The target is a nonstructural protein, or possibly one domain of it: MVFGVYVVRDLKSTFMTPTVDQNDSTAARNFAHAVMKSDSVISSHKSDFELYKIATFDNETGSIVPLEVKELVVEGVNF

The starting nanobody, numbered sequentially along its chain: QVQLQESGGGLVQAGGSLRLSCAASEHTDSILILGWFRQAPGKEREFVAAIITIVDMTYYADSVKGRFTISRDNAKRTQYLQMSSLKPEDTAVYYCAAGKVLRRRTRPENYSYWGQGTQVTVSS

In silico complex, binder last:
Amino acid sequence: MVFGVYVVRDLKSTFMTPTVDQNDSTAARNFAHAVMKSDSVISSHKSDFELYKIATFDNETGSIVPLEVKELVVEGVNF
Amino acid sequence: QVQLQESGGGLVQAGGSLRLSCAASEHTDSILILGWFRQAPGKEREFVAAIITIVDMTYYADSVKGRFTISRDNAKRTQYLQMSSLKPEDTAVYYCAAGKVLRRRTRPENYSYWGQGTQVTVSS
């Protein structure tokens, strides 16, 4: 099976630790939850955060393949 | 490839109601936003309403807020635009849209799939 590798970008800093999710919708939902949680820095500065897909992960081969170009999935300002 | 088809357009008197439907040819987990746009003759395509699929949050243009309601039925792969208190200014071709990336929801270029459009005419 092939999974996506995702990072949250902080426009005021750097990229956060990557995560693996089944697809863009699952990753986007997890990001939306973090943005909408009332007591986090992401939720208080949501226009500073964006979700990108950066690679794929194949759990049958163990291979991680970087995308040629990072793919924007969600901007935090939409919440 | 997702294909979208609108229905439910027509002629209605001012103050009336109309419900537009938009059916998708297949379900896909990659759709993050569903939207409606409209275009009157001589004008640019303008945003009407959107729903963010992963959290079911809805958004409306100021000109339709309180009068229009966007909704969806995932089992039927269909989104709806319920229009009430219609005005002559609402006369336009209405397009449904779907997007794979969640950026500025009011920008048509951020939507990946479009319907053919359905005419809504509101007479005074």

Every structure and outcome here comes from computational prediction, and no affinity has been measured.

Does L to H at position 102 help or harm predicted binding? In the binder's CDR3, L102 pairs backbone to backbone with target V73 and E75 and rests against V74, N78 and F79. It harms, badly. The variant cannot be placed on the target with confidence. A polar ring probably suits this largely hydrophobic spot poorly.

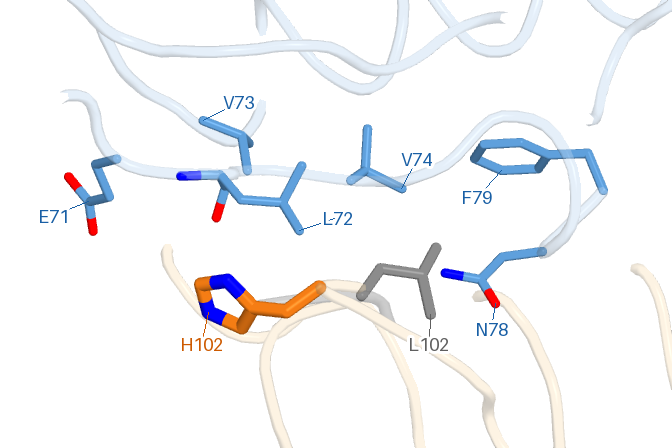
L to H at position 102 near target V73, V74, N78 and F79, with the old side chain gray, the new one orange and target residues blue. Here and below, any dashes link polar atoms that lie close in one sampled model; the description keeps to bonds found in a majority of the models.

Suppose we introduce I to W at position 54, where the CDR2 isoleucine lies against S25, A28 and R29 of the target's helix. What happens to predicted binding? It weakens sharply, and no reliable pose emerges. Tryptophan may be too bulky to sit so close to the helix.

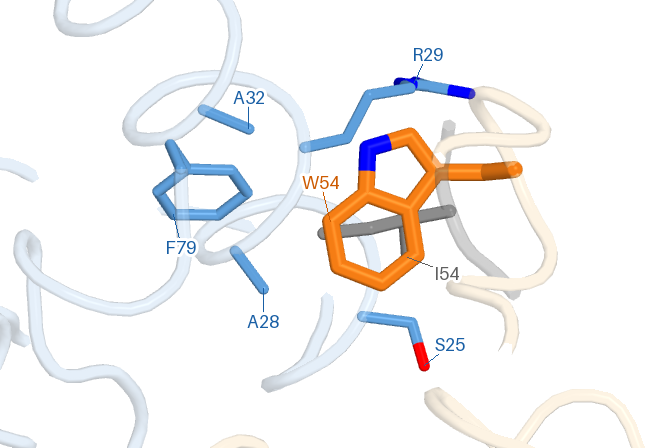
I to W at position 54, with target S25, A28, R29, A32 and F79.

Is a variant with Y to K at position 59 and N to H at position 110 a poorer binder than the baseline, still our starting design? Y59 in CDR2 hydrogen-bonds to the backbone of target N78, while N110 in CDR3 has no lasting contact. No, it is predicted to bind better, and both mutations enter the baseline. Neither new residue holds the target steadily, though binder R105 gains a hydrogen bond to N78. The effect may be indirect, and we cannot credit either mutation alone.

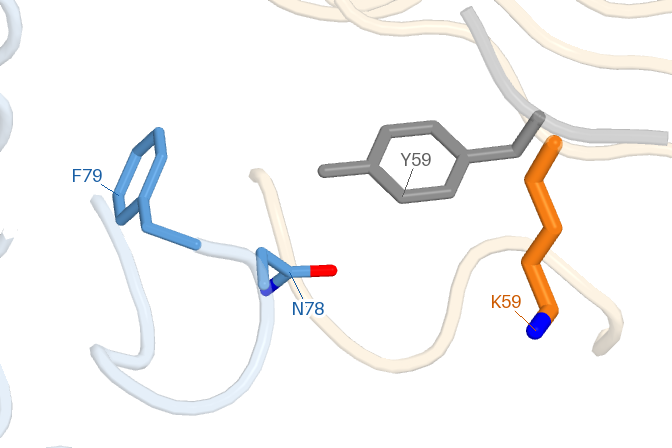
Y to K at position 59, with target N78 and F79.

Do I to V at position 52 and L to M at position 102 together help or harm? I52 in CDR2 leans on target N78 and F79, which L102 also touches. They harm predicted binding severely, leaving no trustworthy pose. Both residues stay hydrophobic, so shape may matter here, but the blame cannot be divided.

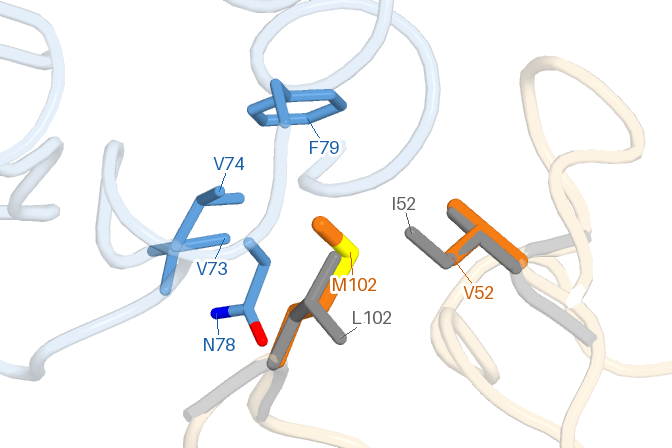
L to M at position 102 and I to V at position 52, with target V73, V74, N78 and F79.

What if we make I to S at position 52, the residue against target N78 and F79, and V to T at position 101, the CDR3 residue against target L72 and V73? Predicted binding weakens. S52 loses touch with the target, and T101 keeps only V73. Binder V55 reaches target M36, but R105 loses its bond to N78. Reduced hydrophobic contact is a plausible cause, though this pair cannot tell us which mutation matters.

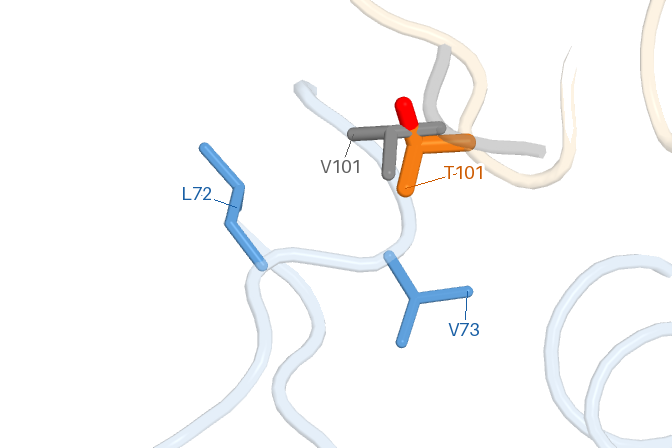
V to T at position 101, with target L72 and V73.

Is the variant with M to Q at position 57 and V to M at position 101 poorer than the baseline? M57 in CDR2 lies against target M36 and F79, and V101 against L72 and V73. Yes, it is a poorer binder in the prediction. Q57 only grazes N78 and F79, and M101 retains just L72. Each gives up hydrophobic contact, so either could be responsible.

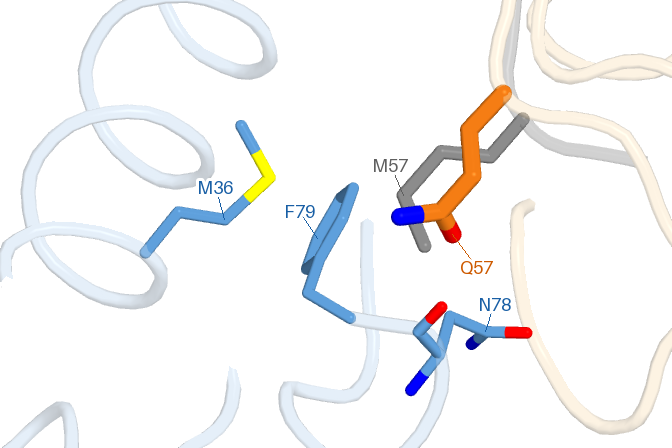
M to Q at position 57, with target M36, N78 and F79.

Does L to I at position 102, the residue pairing with the target's strand beside V74 and F79, help or harm? Neither, really, as far as the model can tell. I102 keeps all of leucine's contacts, presumably because it matches leucine in size and hydrophobicity. Elsewhere, binder D29 gains contact with target N23, while L32 loses V73 and both R103 and R105 lose bonds to N78. The baseline keeps leucine.

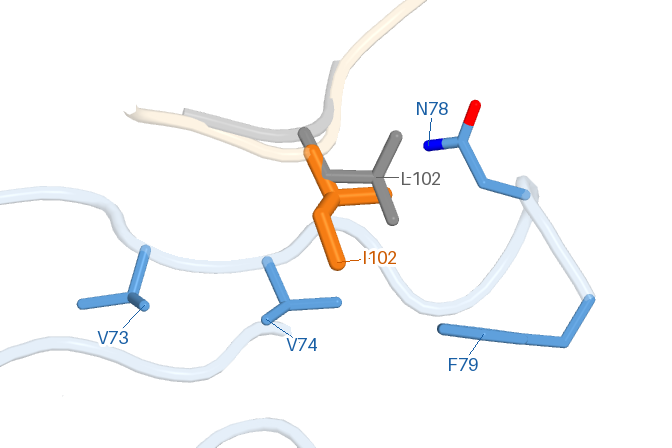
L to I at position 102, with target V73, V74, N78 and F79.

Suppose we try S to D at position 30, a CDR1 residue that only brushes target S25. What would we expect of binding? Little change at all. D30 merely skims D24 and S25, probably too peripheral for its charge to matter, and the baseline stands.

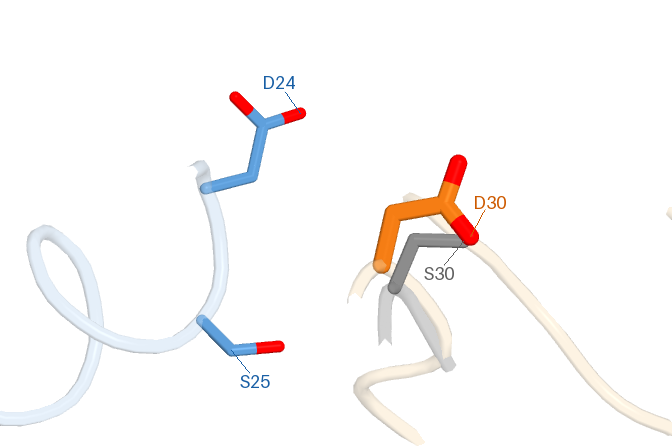
S to D at position 30, with target D24 and S25.

Is V to T at position 101, this time alone, poorer than the baseline with its valine against target L72 and V73? No, predicted binding is equivalent, and valine stays. Threonine, similar in shape, keeps both contacts and adds a hydrogen bond to the L72 backbone. This points to serine at 52 as the likelier cause of the earlier pair's decline.

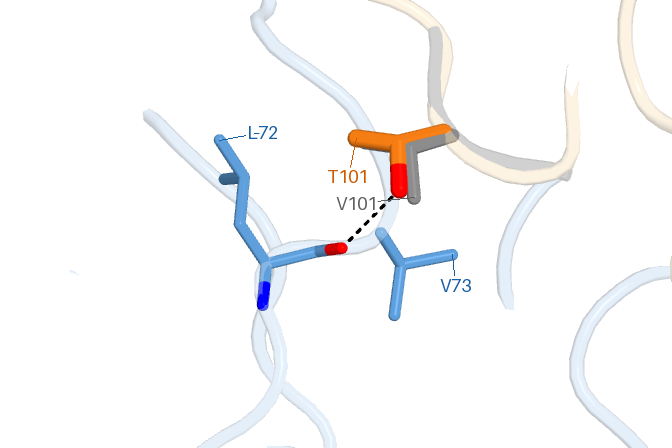
V to T at position 101, with target L72 and V73.

Does L to Y at position 102 help or harm, given that leucine nestles among target V74, N78 and F79? It does great harm to predicted binding, and the model finds no convincing placement. With histidine also failing and isoleucine tolerated, the site seems to prefer a compact aliphatic side chain to a ring.

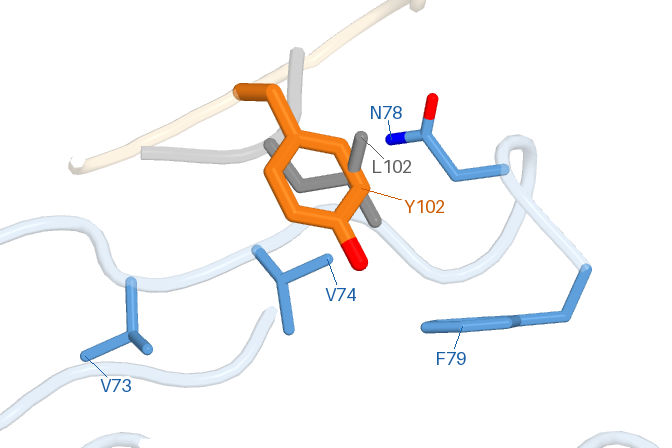
L to Y at position 102, with target V73, V74, N78 and F79.

What would follow from I to E at position 52, replacing the side chain that meets target N78 and F79? Binding is predicted to weaken. E52 hardly reaches F79, although binder I54 now contacts it. A carboxylate, like serine's hydroxyl, is probably a poor substitute for hydrocarbon beside that aromatic ring.

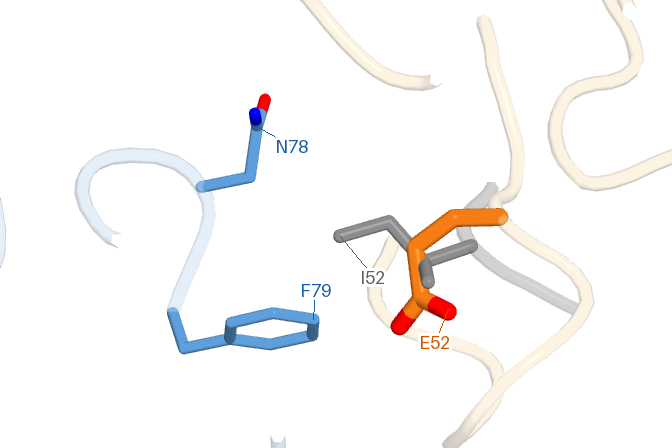
I to E at position 52, with target N78 and F79.

Does D to E at position 29 make a poorer binder? This CDR1 aspartate has a backbone hydrogen bond to target S25. No, it makes a better one by prediction, and E29 joins the baseline. It has no stable contact itself, while neighboring S30 now bonds to S25. The loop may settle differently, but the contacts do not really explain the gain.

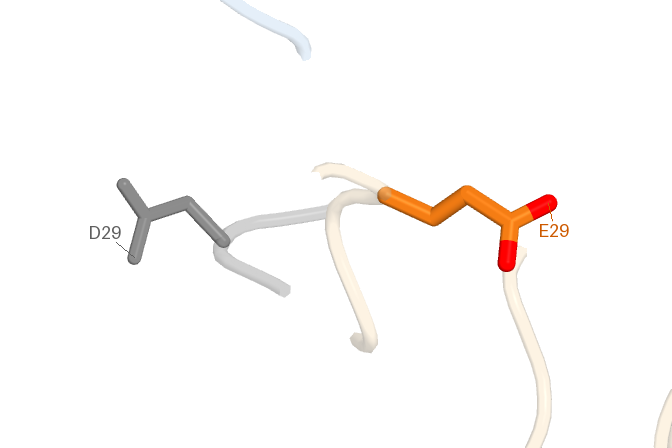
D to E at position 29, with the old binder laid onto the new pose and no target residue close enough to draw.

Do M to R at position 57 and R to L at position 105 help or harm? M57 touches target M36 and F79, and R105 in CDR3 hydrogen-bonds to N78. They harm predicted binding. R57 keeps F79 and bonds to its backbone, but abandons M36. L105 lies against N78 and bonds to it through its own backbone. Among other shifts, binder V55 loses F79. As with glutamine at 57, losing M36 may be costly, though two mutations are involved.

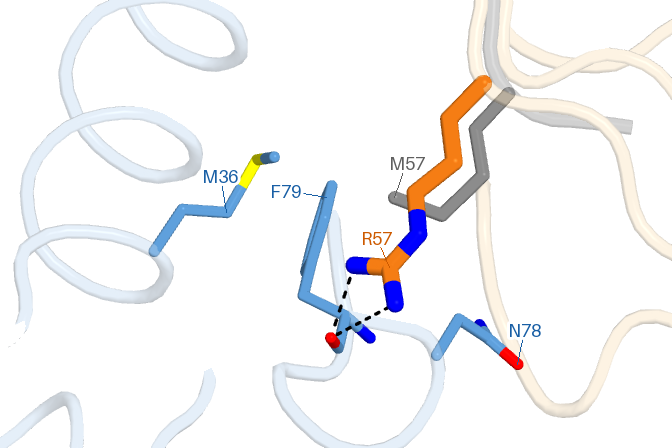
M to R at position 57, with target M36, N78 and F79.

Suppose we combine V to I at position 55, a CDR2 residue against target F79, with R to L at position 105, giving up arginine's bond to target N78. What happens? Predicted binding hardly changes, and neither mutation is kept. The larger I55 reaches A32 as well as F79, and L105 again meets N78. Binder K59 and R104 gain contacts while L102 loses its bond to N78, so the changes may roughly cancel.

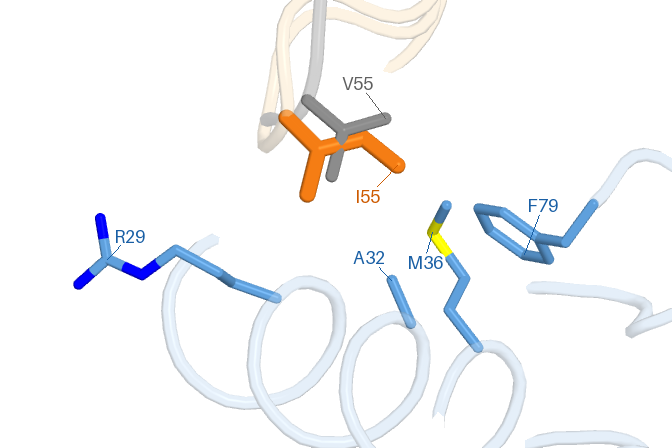
V to I at position 55, with target R29, A32, M36 and F79.

Is R to L at position 105 alone poorer than the baseline, where arginine bonds to target N78? No, the two are predicted to be equivalent, so the baseline stays. L105 holds N78 by side-chain contact and a backbone bond. Binder K59 gains target N78 and R104 gains E75 and V77, but S30 loses S25, V55 loses F79 and L102 loses its N78 bond. This looks like an even trade, and it implicates arginine at 57 in the earlier decline.

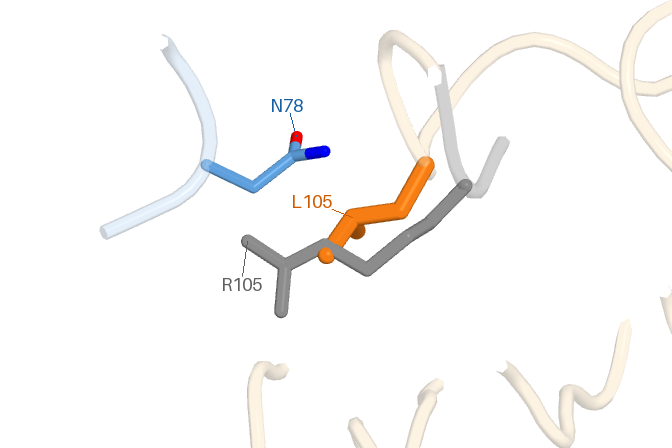
R to L at position 105, with target N78.

Do G to S at position 99 and R to L at position 105 together help or harm? G99 in CDR3 has no regular target contact, and R105 bonds to target N78. They help predicted binding, and both are kept. S99 stays off the target, L105 engages N78 as before, and binder E29 gains a backbone bond to target S25. Since L105 alone changed little, serine appears to make the difference, at least in its company. It may restrain the loop more than glycine does, but the contacts do not show why.

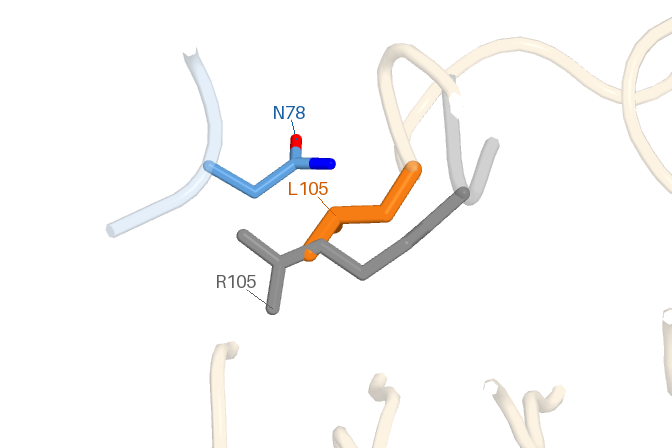
R to L at position 105, with target N78.

That variant is the best overall, carrying E29, K59, S99, L105 and H110. It is predicted to bind far better than the start, with moderate confidence in the modelled interface.

Its sequence is: QVQLQESGGGLVQAGGSLRLSCAASEHTESILILGWFRQAPGKEREFVAAIITIVDMTKYADSVKGRFTISRDNAKRTQYLQMSSLKPEDTAVYYCAASKVLRRLTRPEHYSYWGQGTQVTVSS

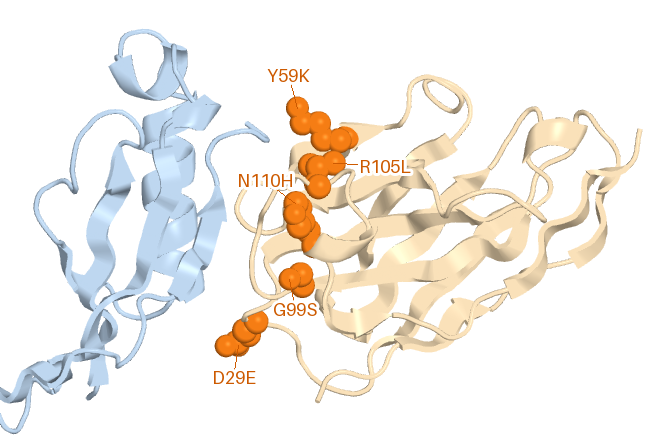
The final complex, with the target pale blue, the binder pale orange and side chains that differ from the start as orange spheres.

So what does this target want? The predictions favor a CDR3 that pairs its backbone with target V73 and E75, with leucine or isoleucine at 102 against V74 and F79. Beside it, valine or threonine at 101 covers target L72 and V73, R103 forms a salt bridge with E75, and the backbone from 103 to 105 bonds to E75 and N78.

They also favor hydrophobic, nonaromatic side chains in CDR2: I52 against target F79, I54 against the helix at S25, A28 and R29, and M57 against M36 and F79. What they disfavor is histidine or tyrosine at 102, tryptophan at 54, and polar or charged replacements at 52 and probably 57. The predicted gains come from keeping this core intact while changing residues around it, often ones that scarcely contact the target themselves.